Scientist: The target is an NlpC/P60 domain-containing protein from Hyphomicrobiales.

Target sequence: MPEIVMPVSLPALTGNPKADAAALCDSLMLRRLRWRLGACGPDAFDCWSSMVLLQKHLFGRDVAMVRIAEGVPRAALAEAFATFEPAILQWRSRERGEEPRHGDGVLMSHKDAPHHCGVWLDLDRGVVAHMAEHGGFSVDDRQALRLTGYTHLRFFEWRAVADV

Starting binder sequence: NDDDDSEAGKRFRKRLKEQRREKFIALFEKYEKLDEEEGAEVLVNLILRIISNMDADEETKKKAADPNKSDEEKAKIAEKYYKKIQ

Backbone model:
Amino acid sequence: MPEIVMPVSLPALTGNPKADAAALCDSLMLRRLRWRLGACGPDAFDCWSSMVLLQKHLFGRDVAMVRIAEGVPRAALAEAFATFEPAILQWRSRERGEEPRHGDGVLMSHKDAPHHCGVWLDLDRGVVAHMAEHGGFSVDDRQALRLTGYTHLRFFEWRAVADV
Amino acid sequence: NDDDDSEAGKRFRKRLKEQRREKFIALFEKYEKLDEEEGAEVLVNLILRIISNMDADEETKKKAADPNKSDEEKAKIAEKYYKKIQ
């Protein structure tokens, strides 16, 4: 299974969760990270590996890597996310209408089938940090995500006691 | 209200404004190079909604949010704002 390679010189954690998230996002937005399917760093990521990066750095979480075969259509990606057992064990789907929390995983889609992901952060009234195919590392609120076609968001709580 | 007042938070908010501006510019320039009419309506609407979330003046935001404007009027609003921030 591929291992993520952390970018160099990431901001050190200070113990202030929101300031640490802001510092990391500022640093990553400044960098020239490239989106590439299956990339695991340090200079290129896809949506899942960038989520793994964020979760590891900010929250010390070891998120399971999803294997994505080259040339996989978007429908197969949605199925892979929905059926990837290690990810299912690590995350609890929040109920509809439940408020997202700092550090939640986010799955995004036009319809019910997810095909993009990110991390919810309690910055600027709530944003999703994600690696966008055409925009690179991006930080977007719900309205900005809807404008780019991500009209359905699903939030996932990390299972602190999950042994993966 | 929930904004982090640290130096990291201030840099982040400035970076976020810059990212939104750059996304608008890139998207508008893509729209201008569009030779086909298919997709132009969707792209113009996307551009106007980005303007609504930017640091634009209230008149521009109000015009960008008006659902009753024709596609030609929408494109003019986007073009005017693009020229203003250049």
């Amino acid at each position: 299974m591929p291992e993520i390679v952390m970018p160099v010189s990431l901001p050190a954690l200070t113990g202030n969760p929101k300031a640490d998230a802001a510092a990391l996002c500022d640093s990553l937005m400044l960098r020239r990270l490239r989106w590439r399917l299956g990339a695991c760093g340090p200079d290129a990521f896809d949506c899942w590996s960038s989520m793994v990066l964020l979760q590891k750095h900010l929250f010390g979480r070891d998120v399971a890597m999803v294997r994505i075969a080259e040339g996989v259509p978007r429908a197969a990606l949605a199925e892979a996310f929905a059926t990837f057992e290690p990810a299912i064990l690590q995350w609890r789907s929040r109920e509809r209408g439940e408020e997202p929390r700092h550090g939640d995983g986010v799955l995004m889609s036009h319809k019910d089938a997810p095909h993009h992901c990110g991390v919810w952060l309690d910055l600027d009234r709530g944003v999703v940090a994600h690696m966008a195919e055409h925009g690179g590392f991006s930080v977007d609120d719900r309205q900005a995500l809807r404008l780019t076609g991500y009209t359905h968001l699903r939030f996932f709580e990390w299972r602190a006691v999950a042994d993966v | 209200n929930d904004d982090d007042d640290s130096e990291a938070g201030k840099r982040f908010r400035k970076r976020l404004k810059e990212q939104r501006r750059e996304k608008f510019i890139a998207l508008f320039e893509k729209y201008e190079k569009l030779d086909e009419e298919e997709g132009a309506e969707v792209l113009v609407n996307l551009i106007l909604r980005i303007i609504s979330n930017m640091d634009a003046d209230e008149e521009t935001k109000k015009k960008a949010a008006d659902p009753n404007k024709s596609d030609e009027e929408k494109a003019k609003i986007a073009e005017k704002y693009y020229k203003k921030i250049q």

Colleague: All the structures and binding outcomes here are computed predictions, with no assay behind them.

Scientist: What does F12V do to the starting binder?

Colleague: This candidate is predicted to bind far worse. Binder Phe12, in helix 1, nestles among the target's Ala22, Cys25, Met29, Leu123 and Val139. Valine is probably too short to fill that hydrophobic pocket, though the model gives no reliable pose to inspect.

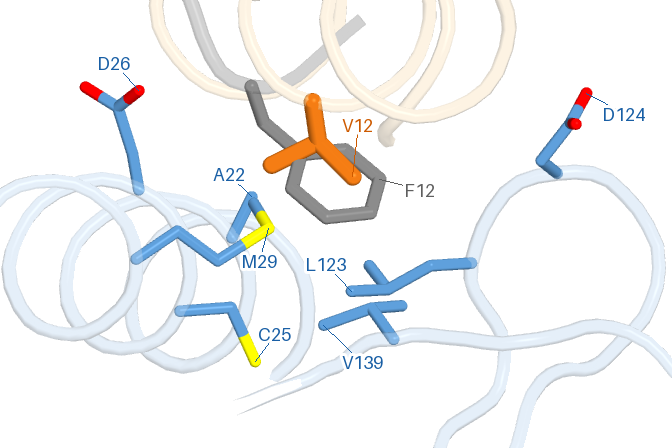
F12V, with the old side chain gray, the new one orange, and target residues including Cys25, Met29 and Val139 blue. Dashes in these pictures mark polar contacts in a single prediction; only those that persist from model to model count as bonds in the text.

Scientist: What about F12W with R49K?

Colleague: The pair is computed to be strongly unfavorable, and the binder's placement becomes uncertain. Tryptophan may be too bulky for the Phe12 pocket. However, binder Arg49 in helix 2 normally rests on target Leu147, so its replacement could contribute too.

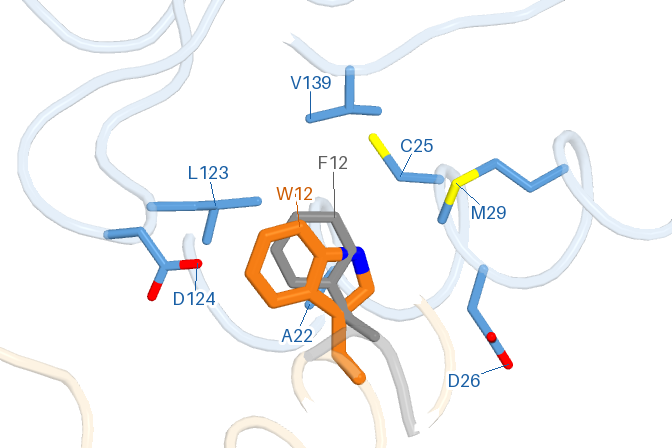
F12W amid target residues including Ala22, Leu123 and Val139.

Scientist: How do S6T and K23R fare together?

Colleague: They leave the score about level, so the start remains the running best. In the binder's opening loop, Thr6 sits against target Ala19, which serine only grazes. In helix 1, Arg23 keeps lysine's salt bridge to target Asp140 and adds a hydrogen bond to target Ser138. These extra contacts bring no net gain.

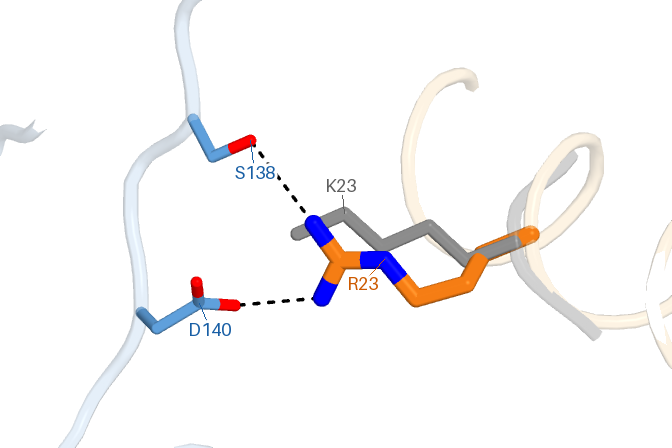
K23R beside target Ser138 and Asp140.

Scientist: And R21K with R49M?

Colleague: This candidate is superior by the score and becomes the running best, carrying both edits forward. Neither arginine nor lysine at binder position 21, in helix 1, holds a steady target contact. Met49 only brushes target Leu147, while binder Leu48 takes over from Leu46 in packing against it. Helix 2 may be settling differently, but neither edit can take the credit alone.

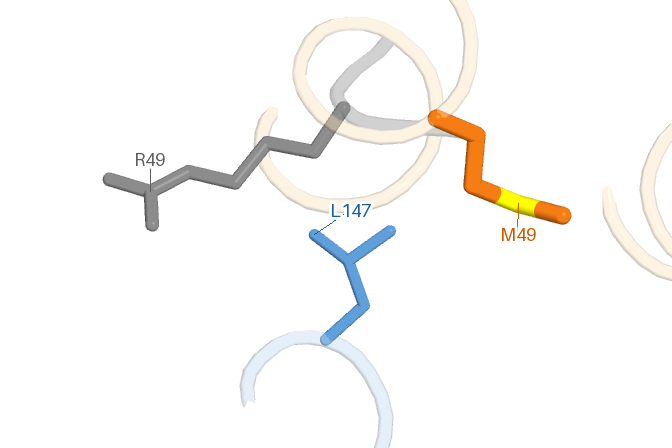
R49M next to target Leu147.

Scientist: What happens with D2E?

Colleague: It is predicted to bind about as well, and is not kept. Asp2, in the binder's opening loop, forms a salt bridge with target Lys18, whereas the longer glutamate finds no lasting partner. That suggests this bridge near the chain's end is worth little.

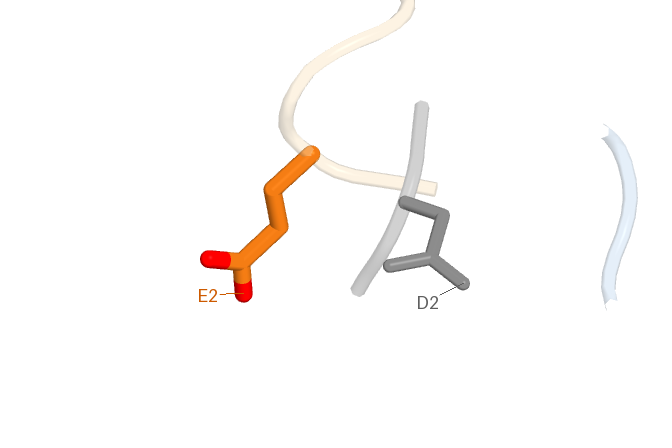
D2E, with the old binder overlaid on the new pose and no target residue near enough to draw.

Scientist: Suppose the edits are F12R and I51T?

Colleague: The candidate is far less likely to bind, by the model, and has no dependable pose. Arginine would bring a charge into the hydrophobic pocket that binder Phe12 occupies. Binder Ile51 has no consistent target contact, but threonine there might disturb helix 2, so the blame could be shared.

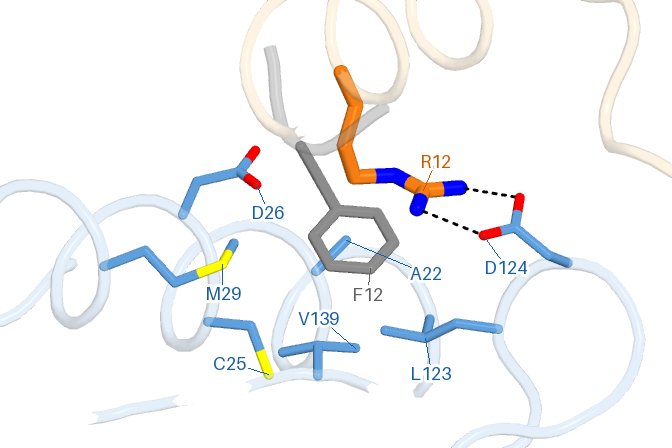
F12R with nearby target residues including Cys25, Asp26 and Met29.

Scientist: What comes of L16P plus L48F?

Colleague: They are predicted to destabilize the complex severely, leaving its arrangement unresolved. Binder Leu16 lies against target Asp124 and Val139, and binder Leu48 against target Leu147. Proline lacks the backbone hydrogen-bond donor a helix needs and may distort helix 1, while phenylalanine could crowd the helix 2 contact.

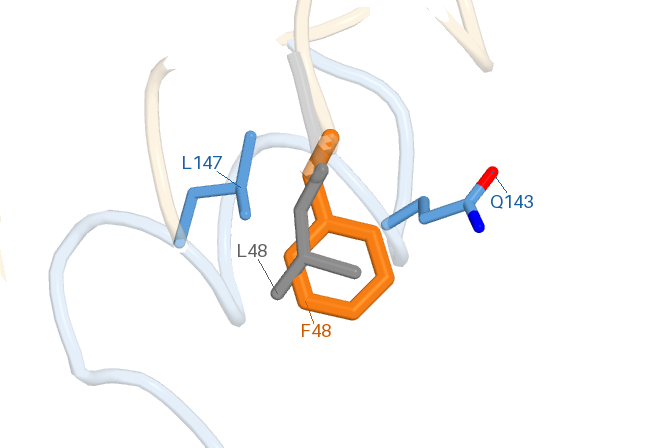
L48F near target Gln143 and Leu147, with the variant overlaid on the earlier design's pose.

Scientist: How about K23R with D71Q?

Colleague: That combination is inferior by the score. In the running best, binder Lys23 already reaches both target Ser138 and Asp140, so arginine adds no partner. Binder position 71, in helix 4, has no steady target contact either way. Elsewhere, binder Gln19 loses its hydrogen bond to the backbone of target Phe137, and binder Leu48 leaves target Leu147, which may explain the decline.

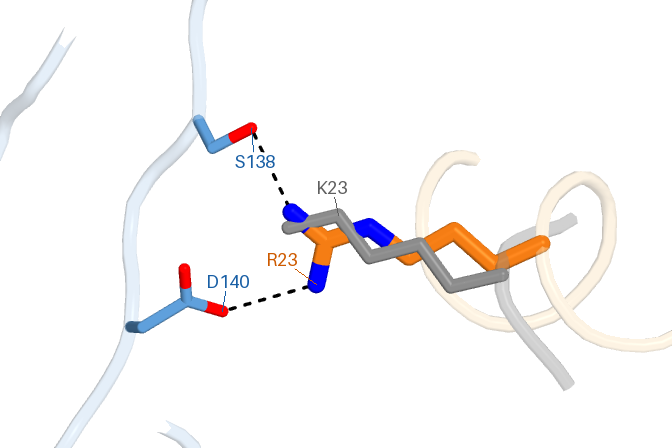
K23R alongside the target's Ser138 and Asp140.

Scientist: What do Q19L and S52T do?

Colleague: This candidate is predicted to bind much worse, and cannot be placed with confidence. Binder Gln19, in helix 1, touches target Met29 and Ser138 and hydrogen-bonds to the backbone of target Phe137 and Val139. Leucine's side chain cannot make those bonds, a plausible cause. Threonine's extra methyl might also interfere where binder Ser52, in helix 2, meets target Gln143.

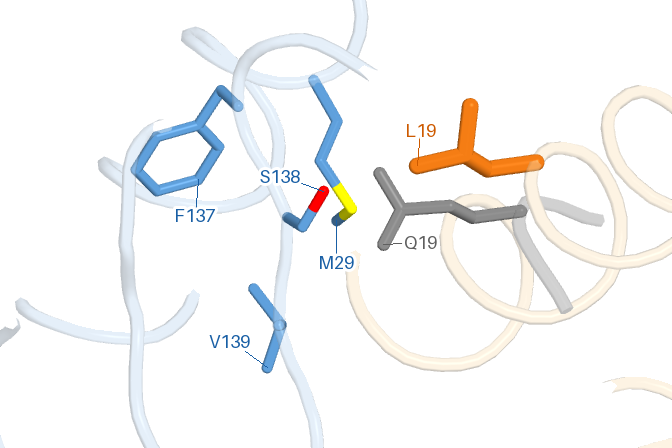
Q19L with target Met29, Phe137, Ser138 and Val139.

Scientist: And F12S by itself?

Colleague: It is computed to be highly unfavorable, with no trustworthy pose. Small, polar serine would leave the pocket around target Cys25, Leu123 and Val139 largely empty. Together with F12V, this single edit suggests that the site needs a large hydrophobic side chain.

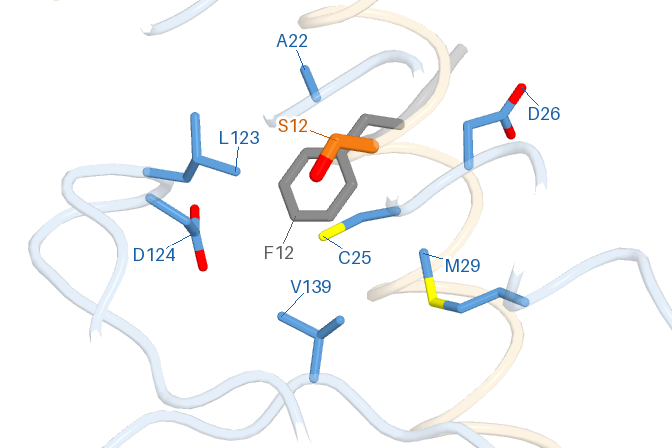
F12S overlaid on the earlier design's pose, near target residues including Cys25, Leu123 and Val139.

Scientist: Where does K23Q with M54P land?

Colleague: It is less likely to bind than the running best, by the model. Neutral Gln23 trades the binder's salt bridge to target Asp140 for a hydrogen bond, and Pro54, in a binder loop, just grazes target Arg125, where methionine has no steady contact. Binder Asn45 gains contact with target Leu147, but binder Gln19 loses target Met29 and Phe137. The missing charge may matter, though the edits are not separated.

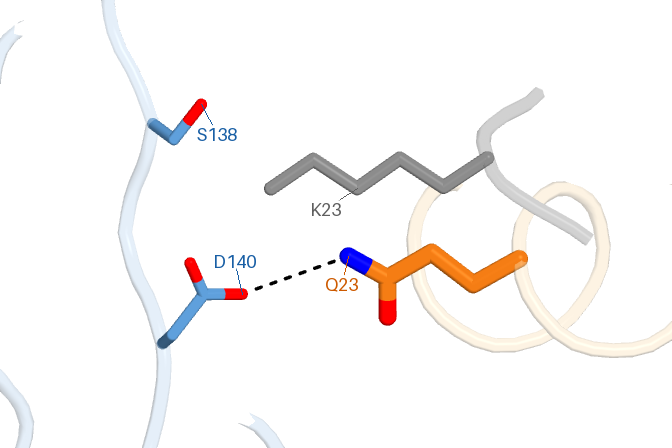
K23Q beside target Ser138 and Asp140.

Scientist: What about M49R with M54P?

Colleague: These edits are predicted to stabilize the complex greatly, and the running best now carries R21K and M54P, with Arg49 restored. Binder Arg49 leans on target Leu147, presumably through its hydrocarbon stem, where Met49 hardly reaches. Pro54, like Met54, has no persistent target contact, but it might stiffen the binder's loop. The contacts alone don't explain so large a gain, and neither edit is isolated.

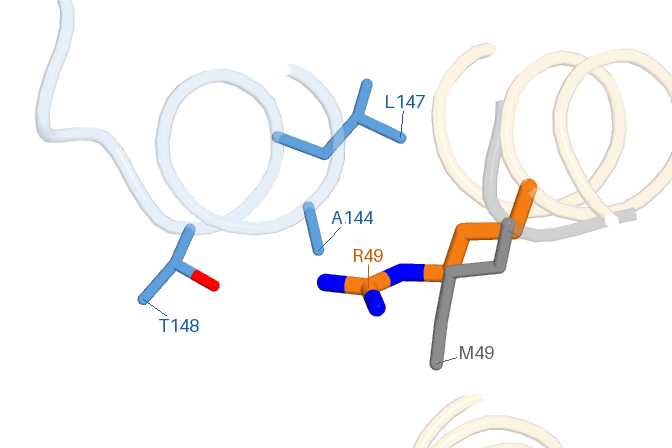
M49R near target Ala144, Leu147 and Thr148.

Scientist: How does R11K with N45M compare?

Colleague: It is predicted to bind worse. Binder Arg11, in helix 1, forms a salt bridge with target Asp26, which Lys11 scarcely touches despite having the same charge. Binder Asn45, in helix 2, both contacts target Leu147 and hydrogen-bonds to its backbone, and methionine does neither. Binder Leu16 and Arg49 also lose target Asp124 and Leu147, respectively. New packing of binder Ala8 on target Ala19 and binder Arg15 on target Asp26 apparently cannot compensate.

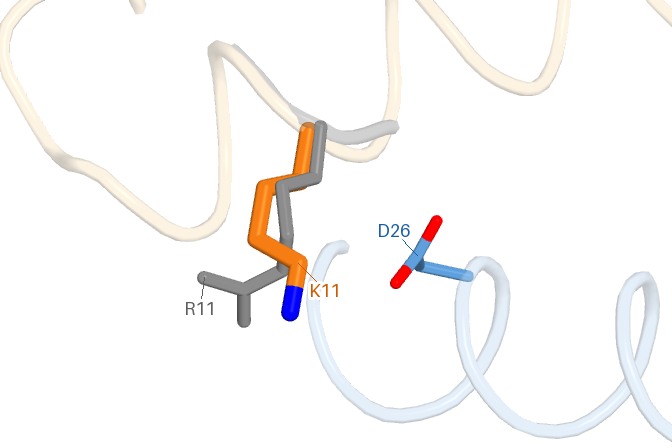
R11K next to target Asp26.

Scientist: And S6T with L48H?

Colleague: The pair is computed to be roughly neutral, so neither edit is kept. Binder Thr6 again makes fuller contact with target Ala19, and binder Asp3 picks up target Leu123. Binder His48 lies against target Leu147 as leucine does, suggesting that this position tolerates a more polar side chain.

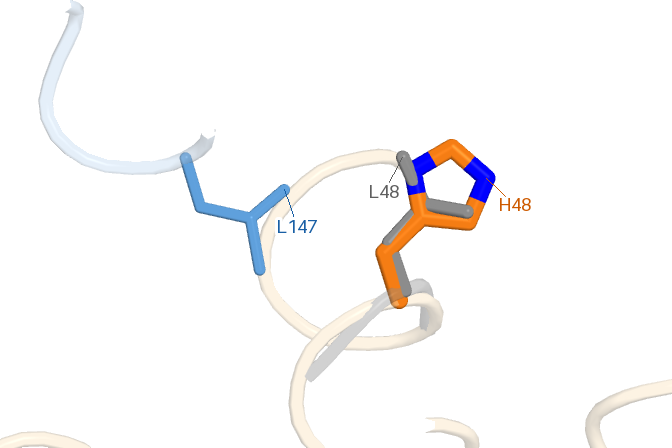
L48H beside target Leu147.

Scientist: What does K23R do alone?

Colleague: By the model, this candidate is more likely to bind, and it becomes the running best. Here binder Lys23 has only the salt bridge to target Asp140. Arginine's broad guanidinium group keeps it and also hydrogen-bonds to target Ser138. Binder Gln19 gains a hydrogen bond to target Asp140 while losing contact with Ser138, and binder Phe12 loses target Met29. The richer polar network may explain the gain. The earlier K23R candidates, one level and one inferior, differ in both background and companion edit, so the benefit seems to depend on context.

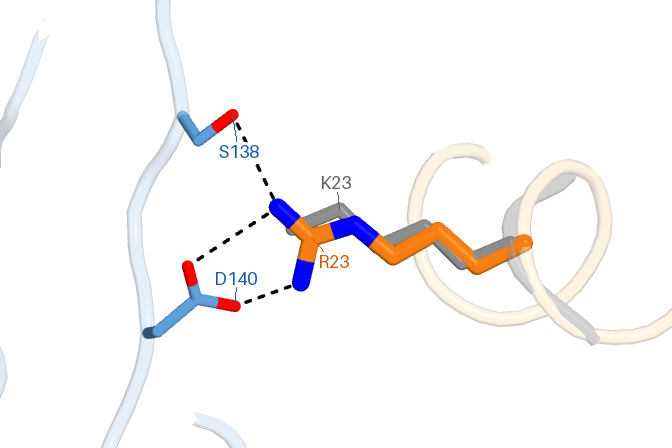
K23R with target Ser138 and Asp140.

Scientist: Which design is best overall?

Colleague: That last candidate, which carries R21K, K23R and M54P. It is predicted to bind far better than the start, with a confidently modelled interface.

Final sequence: NDDDDSEAGKRFRKRLKEQRKERFIALFEKYEKLDEEEGAEVLVNLILRIISNPDADEETKKKAADPNKSDEEKAKIAEKYYKKIQ

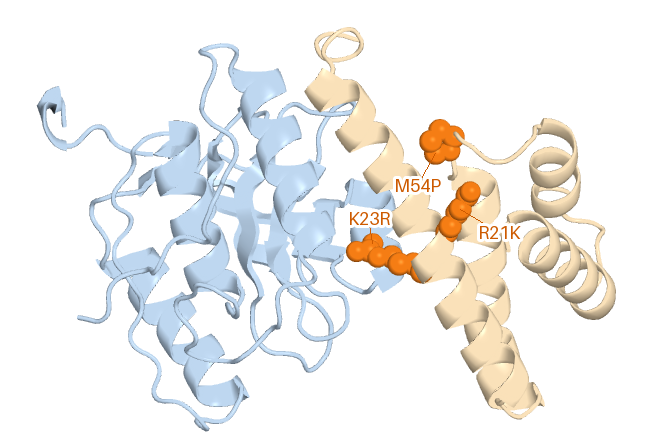
The whole final complex, with the target pale blue, the binder pale orange, and side chains that differ from the start as orange spheres.

Scientist: So what does this target want from a binder?

Colleague: The predictions favor a helix with a hydrophobic center and polar partners on either side. Binder Phe12 fills the pocket formed by target Ala22, Cys25, Leu123 and Val139, with binder Leu16 alongside. The binder's Arg11 and Arg15 pair with target Asp26, and its Glu22 with target Arg32. Along the target's strand, binder Gln19 bonds to the Val139 backbone and Asp140, while binder Arg23 engages Ser138 and Asp140.

From helix 2, the favored design surrounds target Leu147 with a hydrogen-bonding Asn45 and the packing side chains of Leu48 and Arg49, followed by proline in the loop at position 54.

The predictions most clearly disfavor shrinking binder Phe12. With less certainty, because the edits come in pairs, they also argue against tryptophan or arginine at binder position 12, proline at 16, lysine at 11, loss of the positive charge at 23, and nonpolar replacements for Gln19 or Asn45.